Reading changes in a minibinder for recombination endonuclease VII

The target is recombination endonuclease VII: MSAERRCKDCPTDRPQRPAPHPGPRCHTHHRAKRRADATRAHARRVETVYGITGDDYDRLYAAQGGVCAICQRATGKARRLAVDHNHDTGDVRGLLCGPCNHILIGRWPRDALARAVTYLDHPPAAQTLNQPRTDPT

The starting binder is: SPGERLRRIFENQDALNDRLTELEEELDKLDEDSPRVMEVAKEIVETVRKMREADEENNIPPEDLEYKEYYDDIEEYVYN

This is the structural model for those sequences.
């Protein structure tokens, strides 16, 4: 007669929830354990691939205000911000969301991005057509 | 406008991220026996599917997501 299986992570000062799957935890603590494991796995991958520690990643995240460095909106809570680096030097630049990393930075050389900023500030139509600048972006 | 397509991509990303964050926070607060758990789990699966579809549509490489394994666990729970 085996003892009924109960979640090892539930508080012990009250009835503990069942552990219905292979493993020692209820659904709630199973999800928490999987998140903690994923966090550790992420830190190891960052160290292996980019040569910075998980603590370095957290410091960059905090320094960026908890958001993607470019769009300043994506928080990385559901899908972690990618570590962006200079492919020529290997130097880490910062943490970016997928669209900023792949669509914006990854598809355009630096000089093209600089020209895009100049274009928006000084569109040729303003001078050529003698019009005030009105670009809504 | 020239920027409108790019703006829509980022606005959609923000909405999906916000929605997923809300759902995960609710799921963490629910009693395991609550009938709301299954409803929230289904919405998480749908939201993640939409995120993957958007990444594919925009040609963003779908690298392994750091939380991919427990989203797979949630999907298995919903469709077991």
């Amino acid at each position: 007669m085996s003892a009924e299986r109960r979640c090892k992570d539930c508080p012990t000062d009250r009835p503990q929830r069942p552990a219905p799957h292979p493993g020692p935890r209820c659904h709630t603590h199973h999800r928490a354990k999987r998140r903690a494991d994923a966090t550790r796995a992420h830190a190891r991958r960052v160290e292996t691939v980019y040569g910075i520690t998980g603590d370095d990643y957290d410091r960059l995240y905090a320094a960026q205000g908890g958001v993607c460095a470019i769009c300043q909106r994506a928080t990385g809570k559901a899908r972690r911000l990618a570590v962006d680096h200079n492919h020529d030097t290997g130097d880490v630049r910062g943490l970016l969301c997928g669209p900023c990393n792949h669509i914006l930075i990854g598809r355009w050389p630096r000089d093209a991005l600089a020209r895009a900023v100049t274009y928006l500030d000084h569109p040729p139509a303003a001078q050529t057509l003698n019009q005030p600048r009105t670009d809504p972006t | 406008s020239p920027g409108e397509r790019l703006r829509r991509i980022f606005e959609n990303q923000d909405a999906l991220n916000d929605r997923l964050t809300e759902l995960e926070e609710e799921l963490d607060k629910l009693d395991e026996d609550s009938p709301r758990v299954m409803e929230v789990a289904k919405e998480i699966v749908e939201t993640v599917r939409k995120m993957r579809e958007a990444d594919e549509e925009n040609n963003i490489p779908p690298e392994d997501l750091e939380y991919k394994e427990y989203y797979d666990d949630i999907e298995e729970y919903v469709y077991n």

All structures and binding outcomes here are computer predictions, not measurements.

Q: For predicted binding, is the binder variant Q13M+Y67P an upgrade or a downgrade on the start?

A: An upgrade, and it becomes the current lead. In the binder's first helix, M13 keeps glutamine's contact with target P99 but leaves target C97. In a binder loop, P67 meets target R80, where tyrosine met target A78 and R79. Binder N17 and M51 also engage target R79. Either change could be responsible.

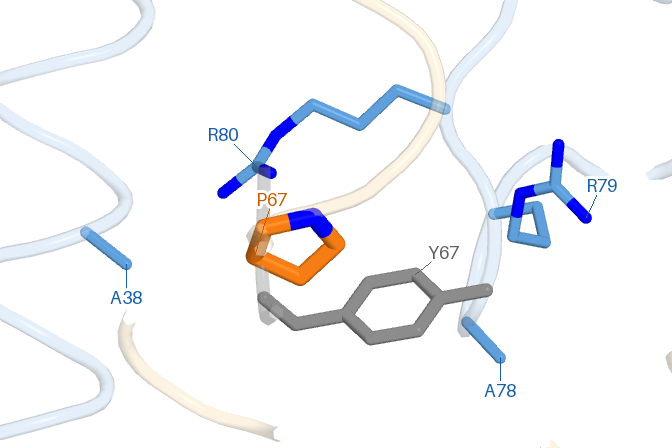
Y67P beside target A78, R79 and R80, with the old side chain gray, the new one orange and target residues blue. The close-ups each come from a single predicted structure, whose polar contacts are dashed; the text follows the consensus of the predictions, so the two can differ.

Q: Is the effect of I60T on predicted affinity positive, negative, or null?

A: Strongly negative. Binder loop residue I60 nestles against target G98, P99, H102 and I103, and with threonine no reliable complex emerges. This largely nonpolar patch probably needs a larger, greasier side chain than threonine.

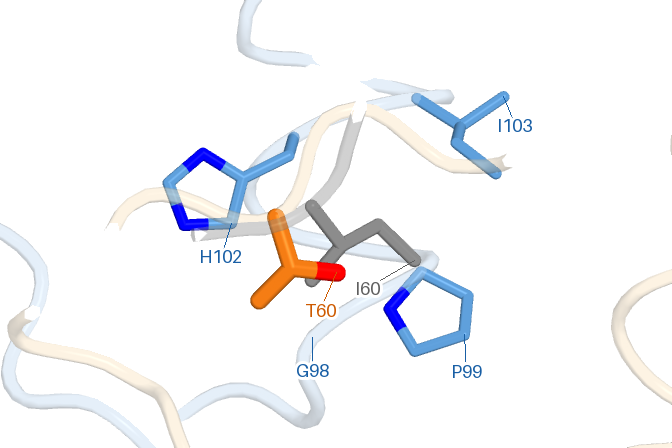
I60T overlaid on the earlier pose, near target G98, P99, H102 and I103.

Q: Does E11M+T21I give better modelled affinity than the current lead has?

A: No, far poorer. In the binder's first helix, E11 only grazes target R73, while T21 rests on target K77. The variant cannot be placed convincingly on the target, and the old contacts do not explain why.

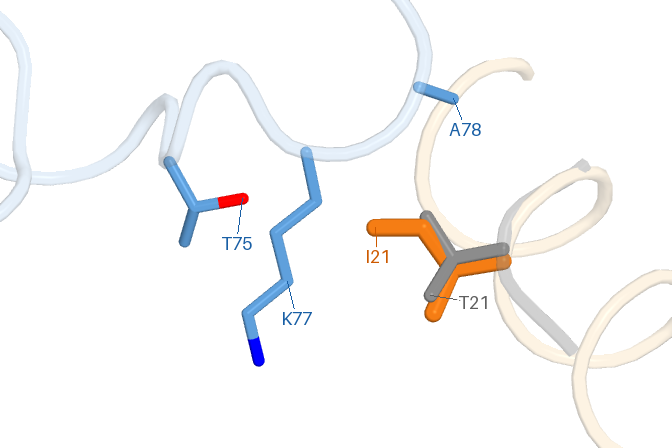
T21I overlaid on the earlier pose, near target T75, K77 and A78.

Q: Is this binder improved by L20S?

A: It appears not; predicted binding worsens. Leucine in the first helix covers target A78, which serine hardly reaches, and binder N17 and L65 lose hydrogen bonds to the target backbone. Nonpolar contact with that alanine may steady the surrounding interface.

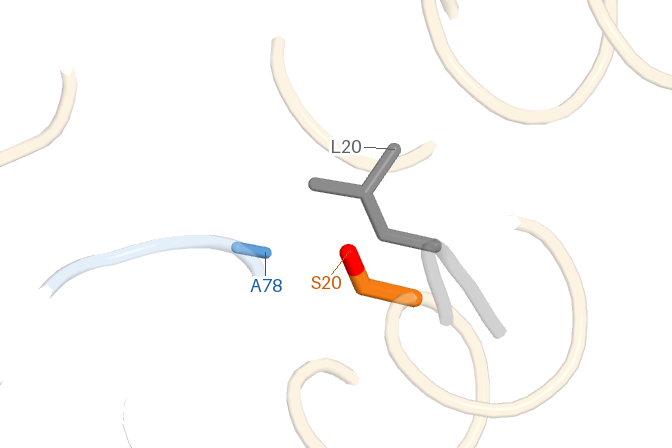
L20S beside target A78.

Q: Should the D14F variant be expected to bind worse than the current lead?

A: No, it should bind better, and it becomes the current lead. This first-helix position gives up a salt bridge to target R73, but the ring still lies against that arginine and also reaches target C71. Binder M13 gains target A74 and C97. Broader packing seems to outweigh the charge pair.

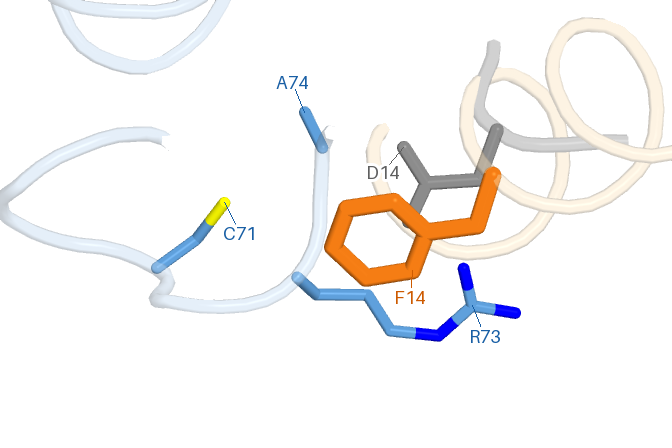
D14F beside target C71, R73 and A74.

Q: How does P61N+D64Y fare against the current lead?

A: About equally in the prediction, so neither change is kept. In the binder loop, N61 loosens proline's contact with target H102, and Y64 replaces a salt bridge to target R45 with packing. The changes may each be harmless, or they may cancel.

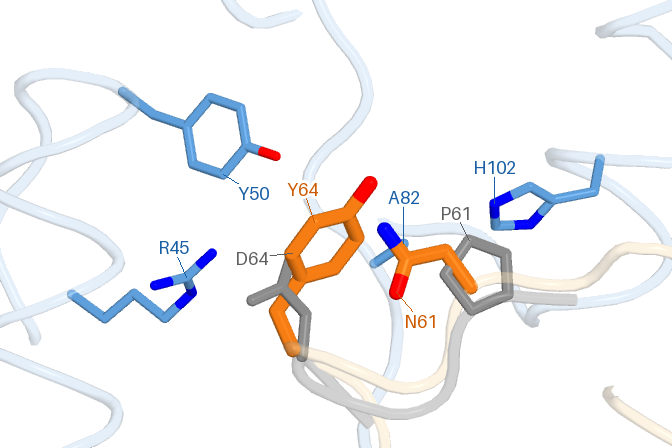
P61N+D64Y among target R45, Y50, A82 and H102.

Q: For computed binding, is L27M+E76D an upgrade or a downgrade?

A: Neither; a sideways move, and the lead stays. Methionine in the first helix leans on target R31 as leucine does, while binder position 76, in the third helix, makes no lasting target contact with either acid.

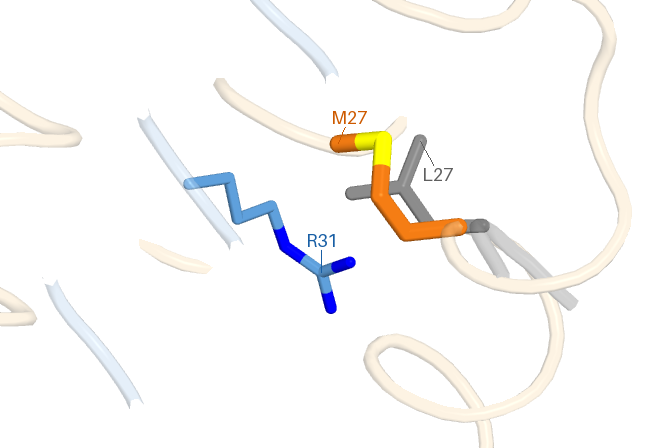
L27M beside target R31.

Q: Is the effect of L6W+E24Y on modelled affinity positive, negative, or null?

A: Negative. In the binder's first helix, W6 meets target I103 more fully than leucine does, but Y24 merely rests on target R35, where glutamate forms salt bridges with target R31 and R35. Losing those is a plausible cause, though the bulky tryptophan could contribute.

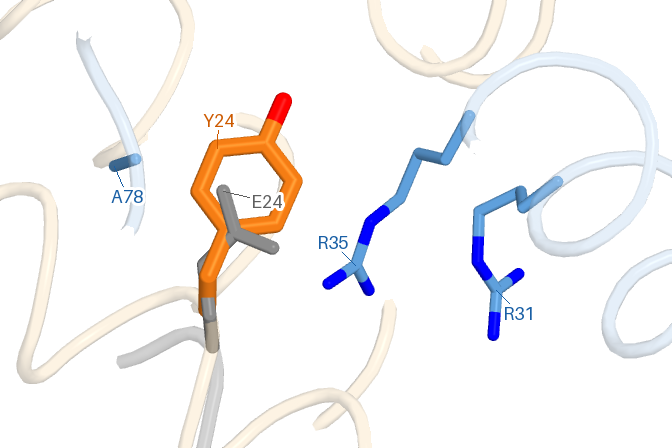
E24Y beside target R31, R35 and A78.

Q: Does F10H+L20F give better predicted affinity than the current lead has?

A: No, poorer affinity. In the binder's first helix, H10 keeps target P99 but trades target C100 for C71, and F20 stays on target A78. Binder D18 loses its salt bridge to target R73. Histidine may be too polar or phenylalanine too bulky; the pair cannot separate these.

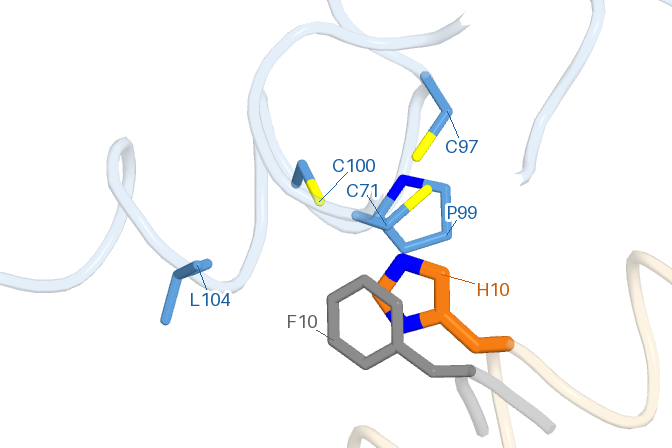
F10H among target C71, P99 and C100.

Q: Is this binder improved by I60N?

A: It appears not; predicted binding worsens sharply, with no dependable bound arrangement. Asparagine is close to isoleucine in size, yet fails as threonine does. This suggests that the patch around target P99 and I103 wants nonpolar character from the binder loop.

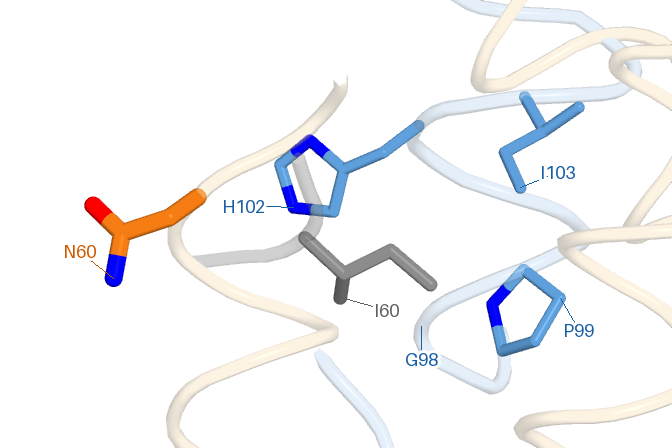
I60N overlaid on the earlier pose, near target G98, P99, H102 and I103.

Q: Should L6M+N59E be expected to bind worse than the current lead?

A: No, about the same, and it is set aside. Binder M6, in the first helix, settles closer to target I103 without evident benefit. Binder loop position 59 only skims target R107, even with an opposite charge on offer.

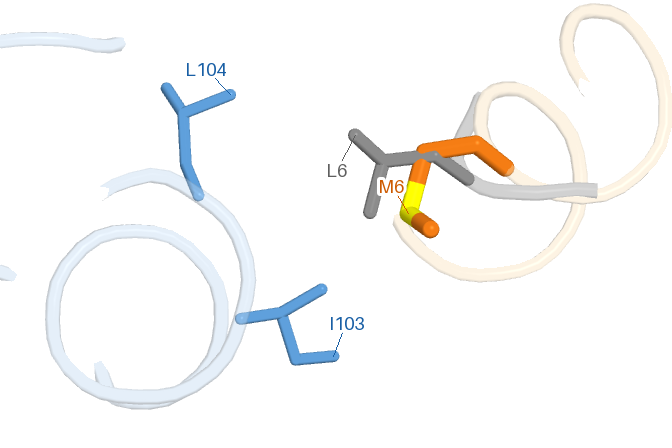
L6M beside target I103 and L104.

Q: How does M13F fare against the current lead?

A: It fares better in the prediction and becomes the current lead. The first-helix ring touches target A74, C97 and P99, just as methionine does, but perhaps fills the space more snugly. Nearby, binder F14 gains target A74, binder L20 gains target R79, and binder N17 hydrogen-bonds to the backbone of target T75.

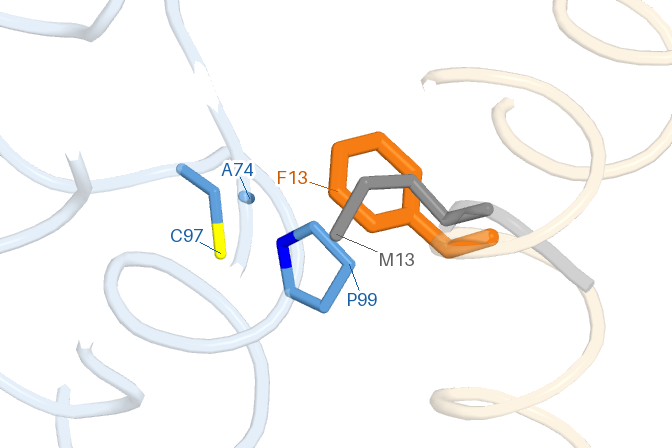
M13F among target A74, C97 and P99.

Q: For predicted binding, is V37Y an upgrade or a downgrade?

A: Neither, so valine stays. In the second helix it has no consistent target contact, whereas tyrosine reaches target H27 and hydrogen-bonds to it. The contacts do not explain why this brings no gain.

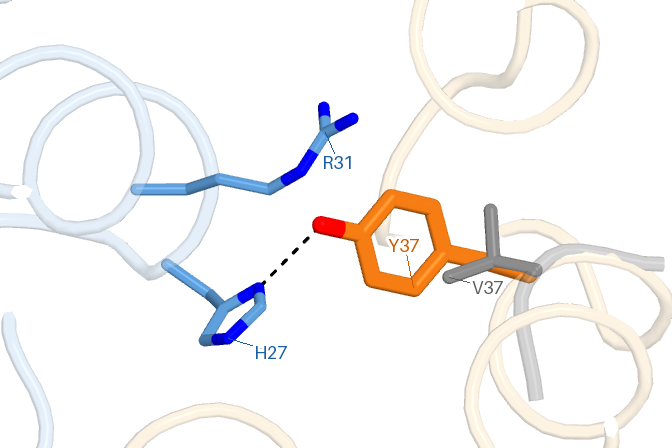
V37Y beside target H27 and R31.

Q: Is the effect of P67I on computed affinity positive, negative, or null?

A: Null, and the lead is unchanged. Both loop residues only brush the target around its R80. Binder E66 gains a salt bridge to target R45 while binder D64 loses a hydrogen bond to it, possibly an even trade.

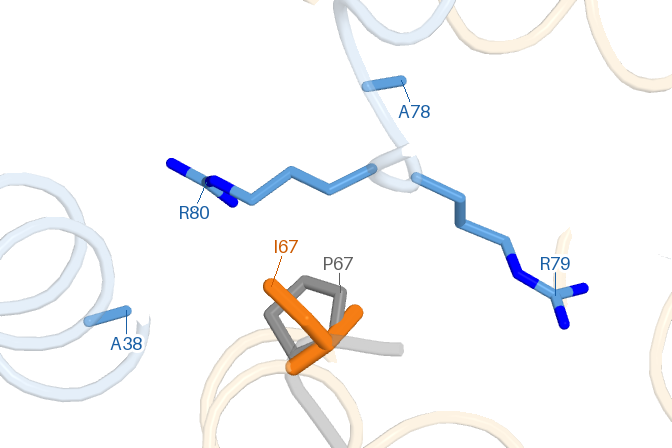
P67I beside target A38, A78, R79 and R80.

Q: Does V37Y+K68E give better modelled affinity than the current lead has?

A: No, about equal affinity, and it is not kept. Tyrosine again hydrogen-bonds to target H27. Binder position 68, in the third helix, has no regular target partner before or after, which may be why reversing its charge matters little.

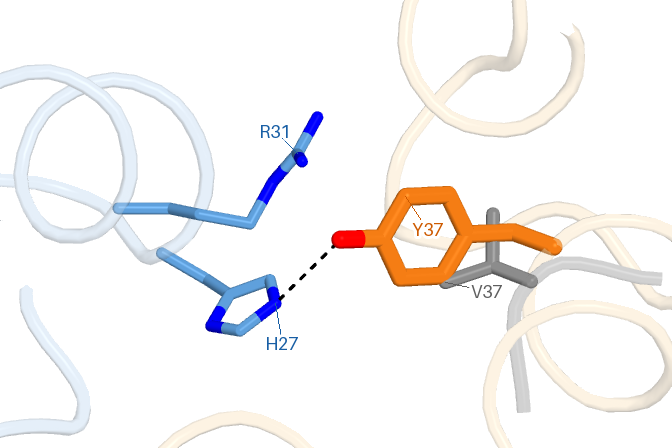
V37Y with target H27 and R31.

Q: Is this binder improved by F14H+P67I?

A: It appears not; predicted binding stays level, and the lead stands. Binder H14 keeps phenylalanine's contacts with target C71, R73 and A74, while binder I67 sits against target R80. Since P67I alone is neutral, either ring seems to serve at position 14.

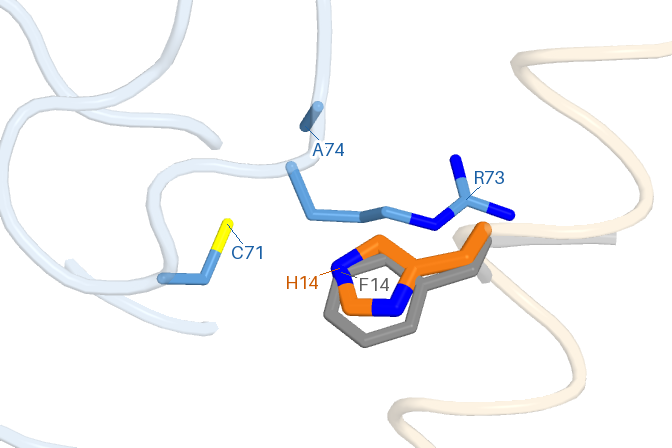
F14H among target C71, R73 and A74.

Q: Should F10M+D55Q be expected to bind worse than the current lead?

A: Yes, worse. Binder M10 holds target P99 but loses target C100, and binder F13 slips off target A74 and C97. In the binder's second helix, Q55 makes a hydrogen bond to target R79 in place of a salt bridge. Losing the ring, the charge or both could account for the decline.

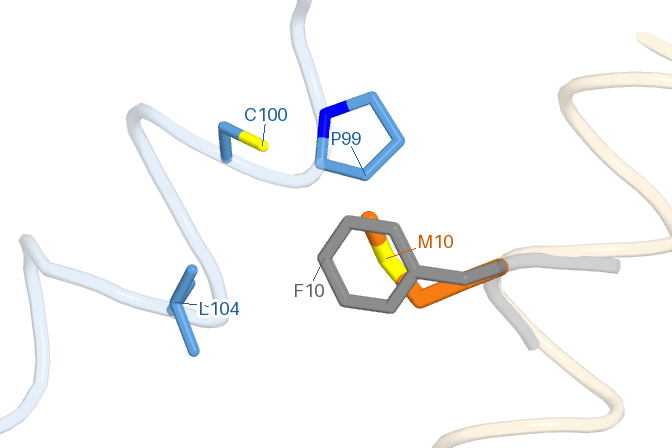
F10M beside target P99, C100 and L104.

The best design overall carries Q13F+D14F+Y67P and is predicted to bind far better than the start: SPGERLRRIFENFFALNDRLTELEEELDKLDEDSPRVMEVAKEIVETVRKMREADEENNIPPEDLEPKEYYDDIEEYVYN

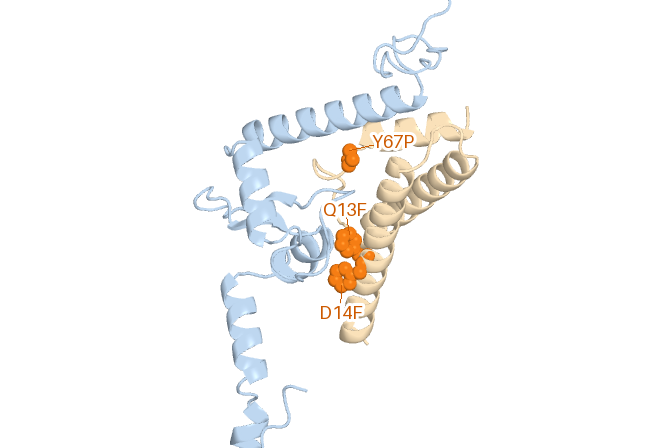
The final complex, with the target pale blue, the binder pale orange and side chains that differ from the start as orange spheres.

The predictions favor rings clustered on the binder's first helix: F10 on target P99 and C100, F13 on target A74, C97 and P99, and phenylalanine or histidine at 14 on target C71, R73 and A74. Single changes support positions 13 and 14, while the case for F10 rests on paired ones. They also favor nonpolar side chains at binder 20, over target A78, and above all at binder 60, against target G98, P99, H102 and I103.

Around that packing, the favored designs meet target arginines with acids, including binder E24 at target R31 and R35 and binder D55 at target R79, although neither is tested alone. Binder 67 accepts proline or isoleucine, and extra contact from binder 6 or 37 brings no predicted gain. The predictions argue most clearly against small or polar replacements at binder 60 and 20, and against the E11M+T21I pair.